# Reshaping a nanobody against a PRD domain protein

We begin with a nanobody that sits against a mostly helical face of its target, a PRD domain-containing protein from Atopobiaceae. Every structure and effect we discuss is a model's prediction, plausible but untested by experiment.

Here is the target: MERDELDERIEVLRSCGFVDDAQARELEGMAEALVRECGVSRESEVLATLVTHVAAALRRVREGEPITPLAPETLQDVRESPVYEEALRIQRELLDIISTELPDAEKDFVLVHVGGLLLSQANE

And here is the starting nanobody: QVQLQESGGGLVQAGGSLRLSCAASGSISSSYAVTWYRQAPGKQREWVATMFSGGFSDYASSVEGRFTLSRDNAKNTVYLQMNSLKPEDTAVYYCNLSQSGRQYWGQGTQVTVSS

We number each chain sequentially, without an antibody scheme. In the nanobody's CDR2, F52 nestles among target V12, L13, C16, F18 and T52, while F56 lies against target T52, H53 and A56. Binder A33 meets target C16, and binder W47 and T50 meet target F18. Binder D58 forms salt bridges with target R59 and R60, and binder S30, S61 and Q103 hydrogen-bond to target E5, E65 and S15, respectively.

We compare each mutant with the parent, meaning the best design so far.

## Y32M and F56Y

Our first mutant, Y32M with F56Y, is predicted to destabilize the complex strongly. Y32 in CDR1 only grazes target V12, whereas F56 rests on target T52, H53 and A56. Tyrosine's hydroxyl may be hard to bury there, but the mutant has no reliable placement, and we cannot separate the changes.

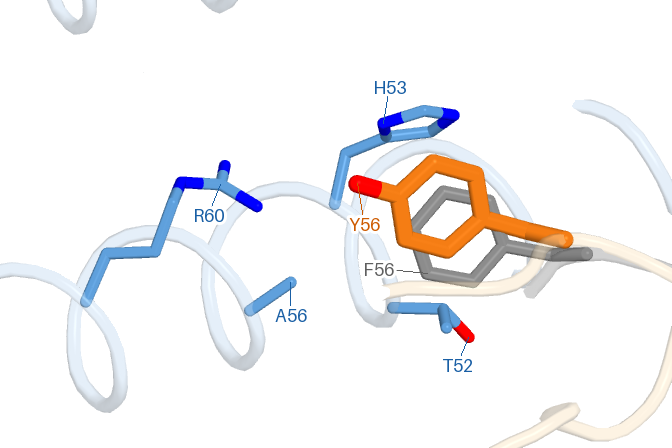
F56Y is overlaid on the parent's pose near target T52, H53 and A56, with the old side chain gray, the new one orange and target residues blue. Dashes in these pictures mark polar contacts in a single prediction; some don't hold up in repeat predictions, and the text doesn't count them.

## S30G and F56W

Combining S30G with F56W is predicted to leave stability about the same, so we keep the parent. Glycine gives up the hydrogen bond to target E5. Tryptophan holds target T52 and A56 but loses H53, while binder F52 picks up target R9. A larger aromatic ring seems to be tolerated.

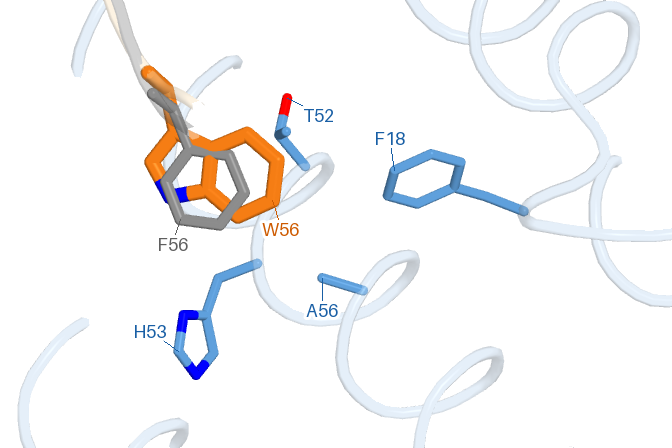
F56W is shown beside target F18, T52, H53 and A56.

## F56N and Q103S

F56N and Q103S together are predicted to destabilize the complex severely. Asparagine replaces a broad packing surface with a small amide, and serine may be too short to reach the backbone of target S15. Either loss could matter, and the model finds no convincing arrangement.

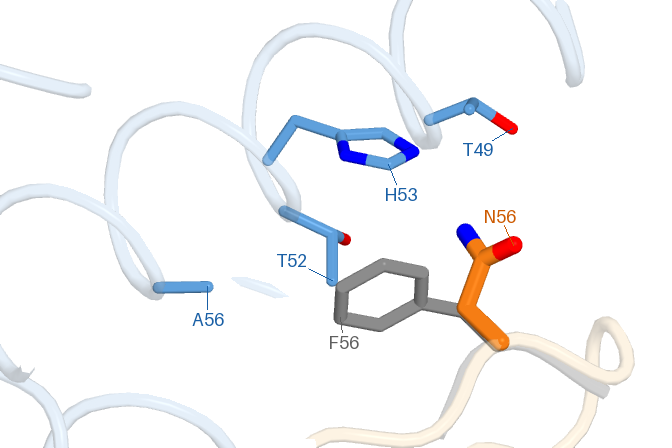
F56N is laid onto the parent's pose beside target T49, T52, H53 and A56.

## Y59E and Q103P

With Y59E and Q103P, we get a large predicted destabilization. Binder Y59 only brushes target R59 and E65. Proline cannot reproduce glutamine's hydrogen bond to target S15 and may distort CDR3, though the mutant's position is too uncertain for us to check.

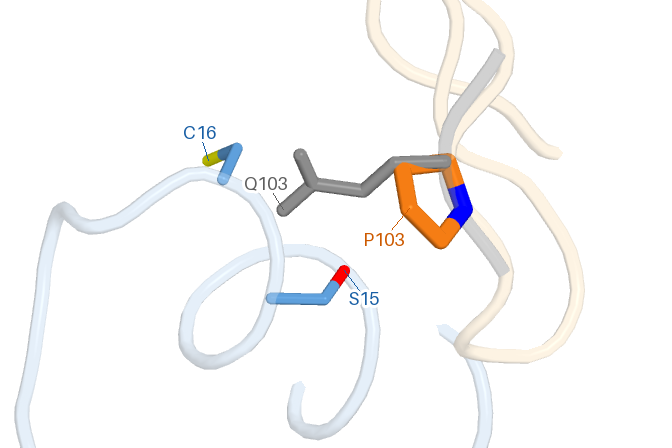
Q103P is superimposed on the parent's pose near target S15 and C16.

## S31E

S31E, on its own, is predicted to destabilize the complex greatly. This CDR1 serine sits against target E8, with E5 nearby. We have no dependable structure for the mutant, but a longer, negative side chain is plausibly repelled by that acidic stretch of helix.

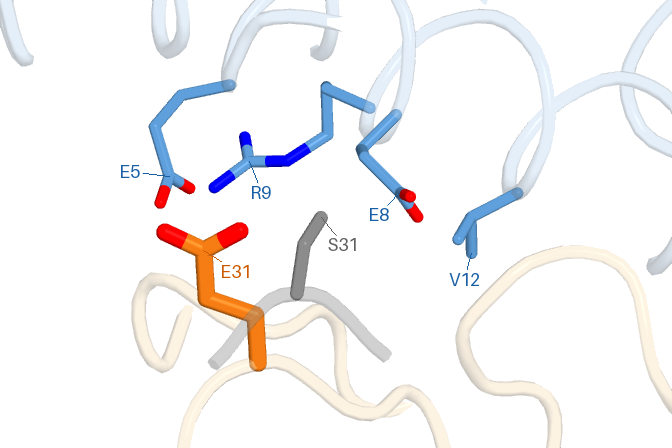
S31E is overlaid on the parent's pose among target E5, E8, R9 and V12.

## A33G and S98N

Now take A33G with S98N, a pair predicted to destabilize the complex sharply. Glycine removes the methyl group that meets target C16. Asparagine adds bulk where S98 in CDR3 skims target V12, S15 and C16. Lost packing or crowding could be responsible; the new contacts are unresolved.

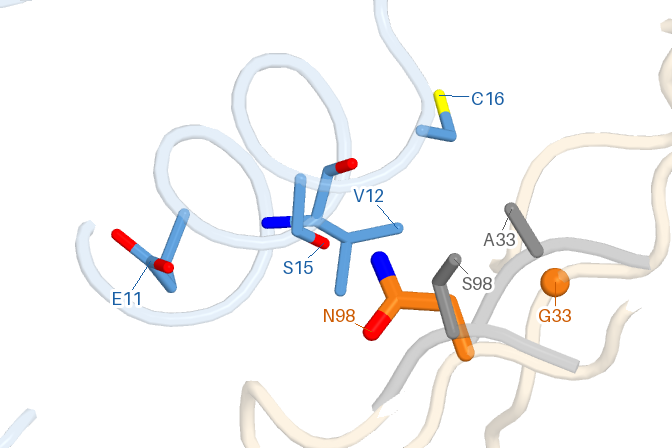
A33G and S98N are laid onto the parent's pose beside target E11, V12, S15 and C16.

## G54S

The single change G54S is predicted to destabilize the complex. This CDR2 glycine hardly reaches target R9 and E45, and the mutant cannot be placed reliably, so contacts offer little explanation. Perhaps the loop needs a backbone shape that glycine adopts more easily.

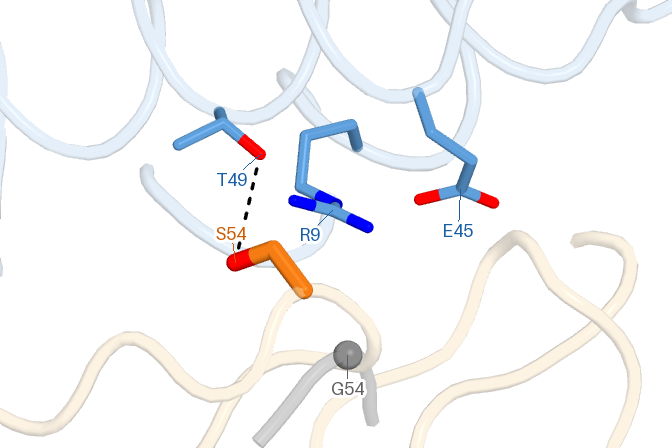
G54S appears with target R9, E45 and T49.

## F52Y and S100A

For F52Y with S100A, the prediction is a strongly destabilized complex. S100 in CDR3 is scarcely in contact with target E8, while F52 occupies the patch around target V12, L13, C16 and F18. A hydroxyl in those nonpolar surroundings is the natural suspect, although we lack a trustworthy structure.

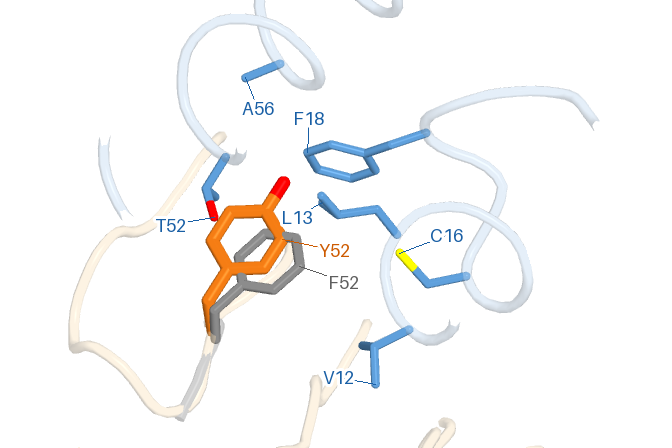
F52Y is superimposed on the parent's pose among target V12, L13, C16, F18 and T52.

## S100A and R102A

Pair S100A with R102A, and the changes are predicted to stabilize the complex. A100 now rests against target E11, where the serine only grazed E8. Position 102 has no lasting target contact before or after, though it may act indirectly. This mutant becomes the parent, and its tolerance of S100A strengthens our suspicion of F52Y.

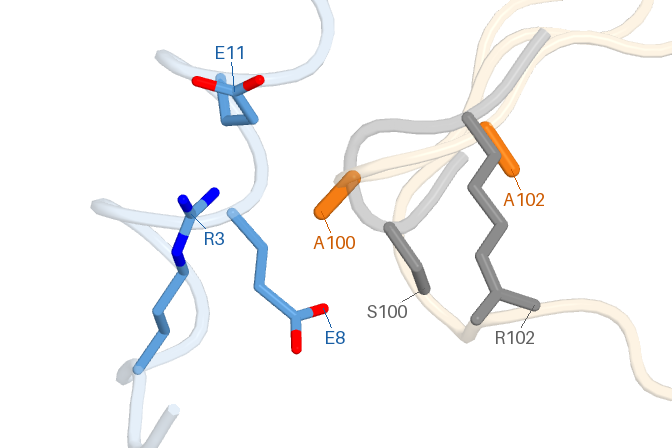
S100A and R102A are shown with target R3, E8 and E11.

## F52N

F52N is predicted to destabilize the complex severely. We remove the ring that covers target V12, L13, C16, F18 and T52, and the model no longer settles on a placement. Here the change is isolated, and it suggests that a small polar amide suits this hydrophobic patch poorly.

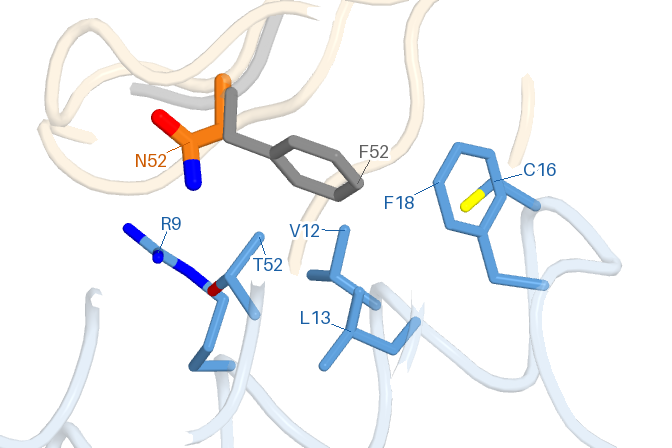
F52N is overlaid on the parent's pose among target V12, L13, C16, F18 and T52.

## Q99L

Q99L is predicted to stabilize the complex greatly. The CDR3 glutamine makes only glancing contact with target V12 and S15, whereas L99 hydrogen-bonds to S15 through its backbone. Leucine's side chain cannot make such a bond, so it probably helps by altering how the loop sits. We carry it forward alongside S100A and R102A.

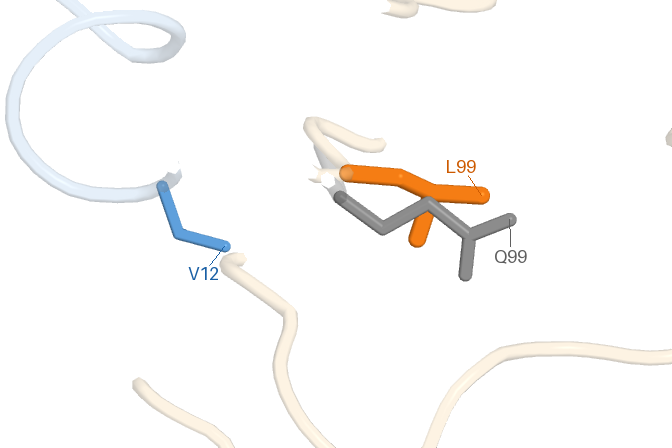
Q99L is shown next to target V12.

## S53H and F56N

Together, S53H and F56N are predicted to destabilize the complex strongly. Histidine adds bulk where S53 lightly meets target R9, and asparagine again takes the ring away from target T52, H53 and A56. The new contacts are uncertain, but both mutants containing F56N fare badly, which points toward that ring.

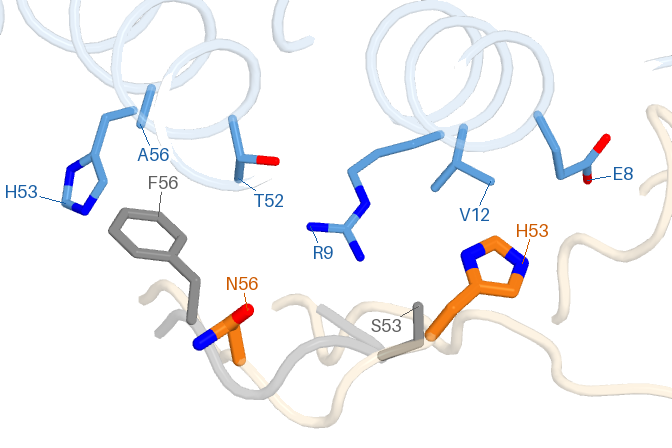
S53H and F56N appear with target R9, T52, H53 and A56.

## S30T and D58S

The mutant carrying S30T and D58S is predicted to destabilize the complex. In this parent S30 merely brushes target E8, and threonine finds no steady partner. S58 lies against target F18 but gives up aspartate's salt bridges to R59 and R60, which is the likelier cost.

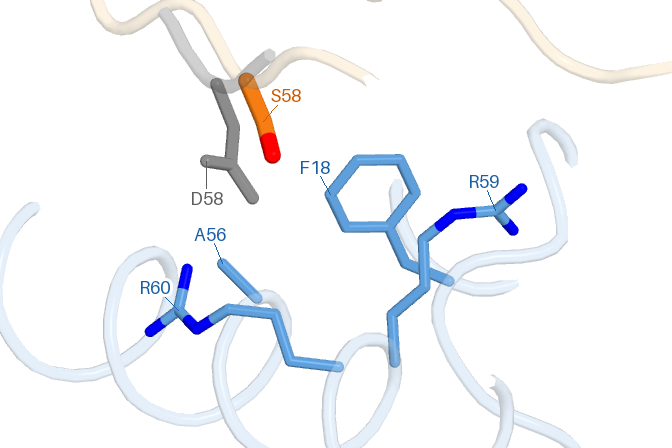
D58S is shown beside target F18, A56, R59 and R60.

## Y32G and D58S

When Y32G accompanies D58S, the predicted destabilization is large. The charge facing target R59 and R60 is gone again, and no clear placement emerges. Y32 only skims target V12, so the heavier penalty may mean that its ring supports the shape of CDR1.

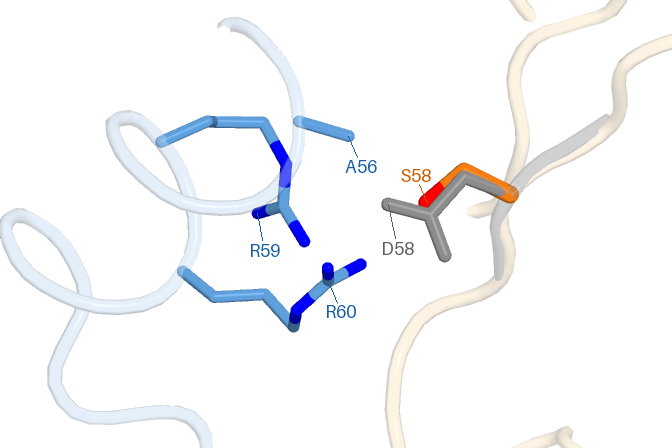
D58S is laid onto the parent's pose near target A56, R59 and R60.

## S31R and F56Y

S31R with F56Y is predicted to destabilize the complex sharply. Arginine might seem a good partner for target E8, but it needs far more room than the serine lying there. Tyrosine again brings a hydroxyl toward target T52, H53 and A56. Without a reliable structure, either change remains suspect.

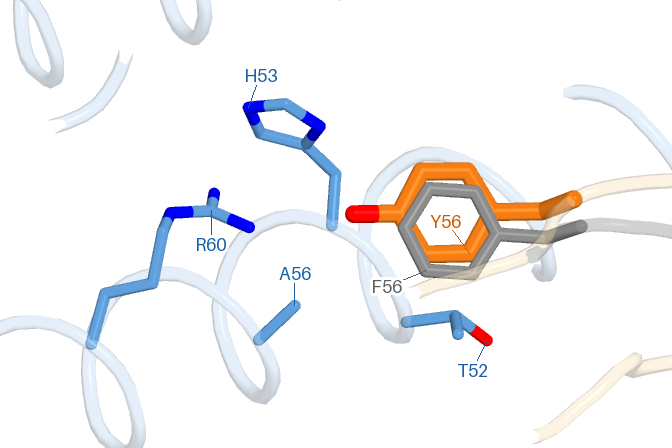
F56Y appears beside target T52, H53, A56 and R60.

## F52I and G101R

F52I and G101R together are predicted to stabilize the complex, and we keep both. Isoleucine remains hydrophobic, retaining target L13 and T52 and trading V12, C16 and F18 for R9. G101 scarcely reaches target E11, and its replacement lies near target R3, a pairing of like charges that does not explain a gain.

Elsewhere, binder S53 and A100 gain backbone hydrogen bonds to target R9 and R14, respectively, and binder F56 reaches target F18. Meanwhile, binder W47 leaves target F18, and A100 leaves target E11. The benefit may come from this wider resettling, and we cannot credit either change alone.

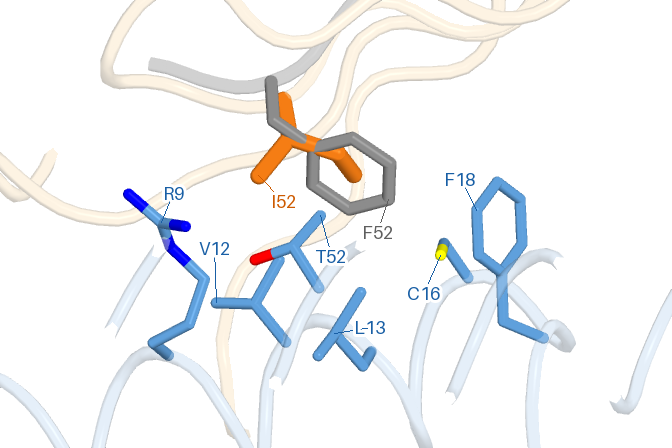
F52I is shown among target R9, V12, L13, C16, F18 and T52.

## F52I, Q99L, S100A, G101R and R102A together

Our best design carries these five changes, which are predicted to stabilize the complex greatly relative to the start.

Its sequence is: QVQLQESGGGLVQAGGSLRLSCAASGSISSSYAVTWYRQAPGKQREWVATMISGGFSDYASSVEGRFTLSRDNAKNTVYLQMNSLKPEDTAVYYCNLSLARAQYWGQGTQVTVSS

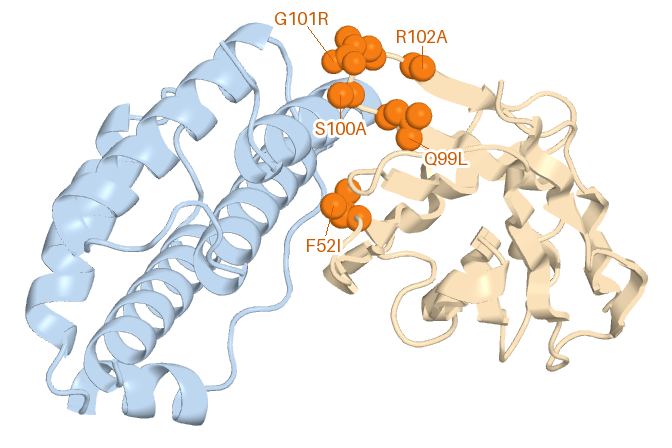
The final complex shows the target in pale blue and the nanobody in pale orange, with changed side chains as orange spheres.

So what does this target want? The predictions favor hydrophobic CDR2 side chains over target L13, F18, T52 and A56. Binder position 52 accepts phenylalanine or isoleucine, and position 56 phenylalanine or, apparently, tryptophan. Every mutant with tyrosine or asparagine at either position fares much worse, although only F52N is tested alone.

Around that core, the predictions favor keeping binder D58 opposite target R60, a small serine at 31 against target E8, and glycine at 54. Glutamate at 31 is one to avoid. Keeping binder Y32, A33 and Q103 also looks prudent, on the weaker evidence of paired changes.

In CDR3, they favor leucine at 99, our clearest single gain, in a loop whose backbone hydrogen-bonds to target R14 and S15. Alanine at 100 and 102 and arginine at 101 fit that loop, but their individual contributions remain open.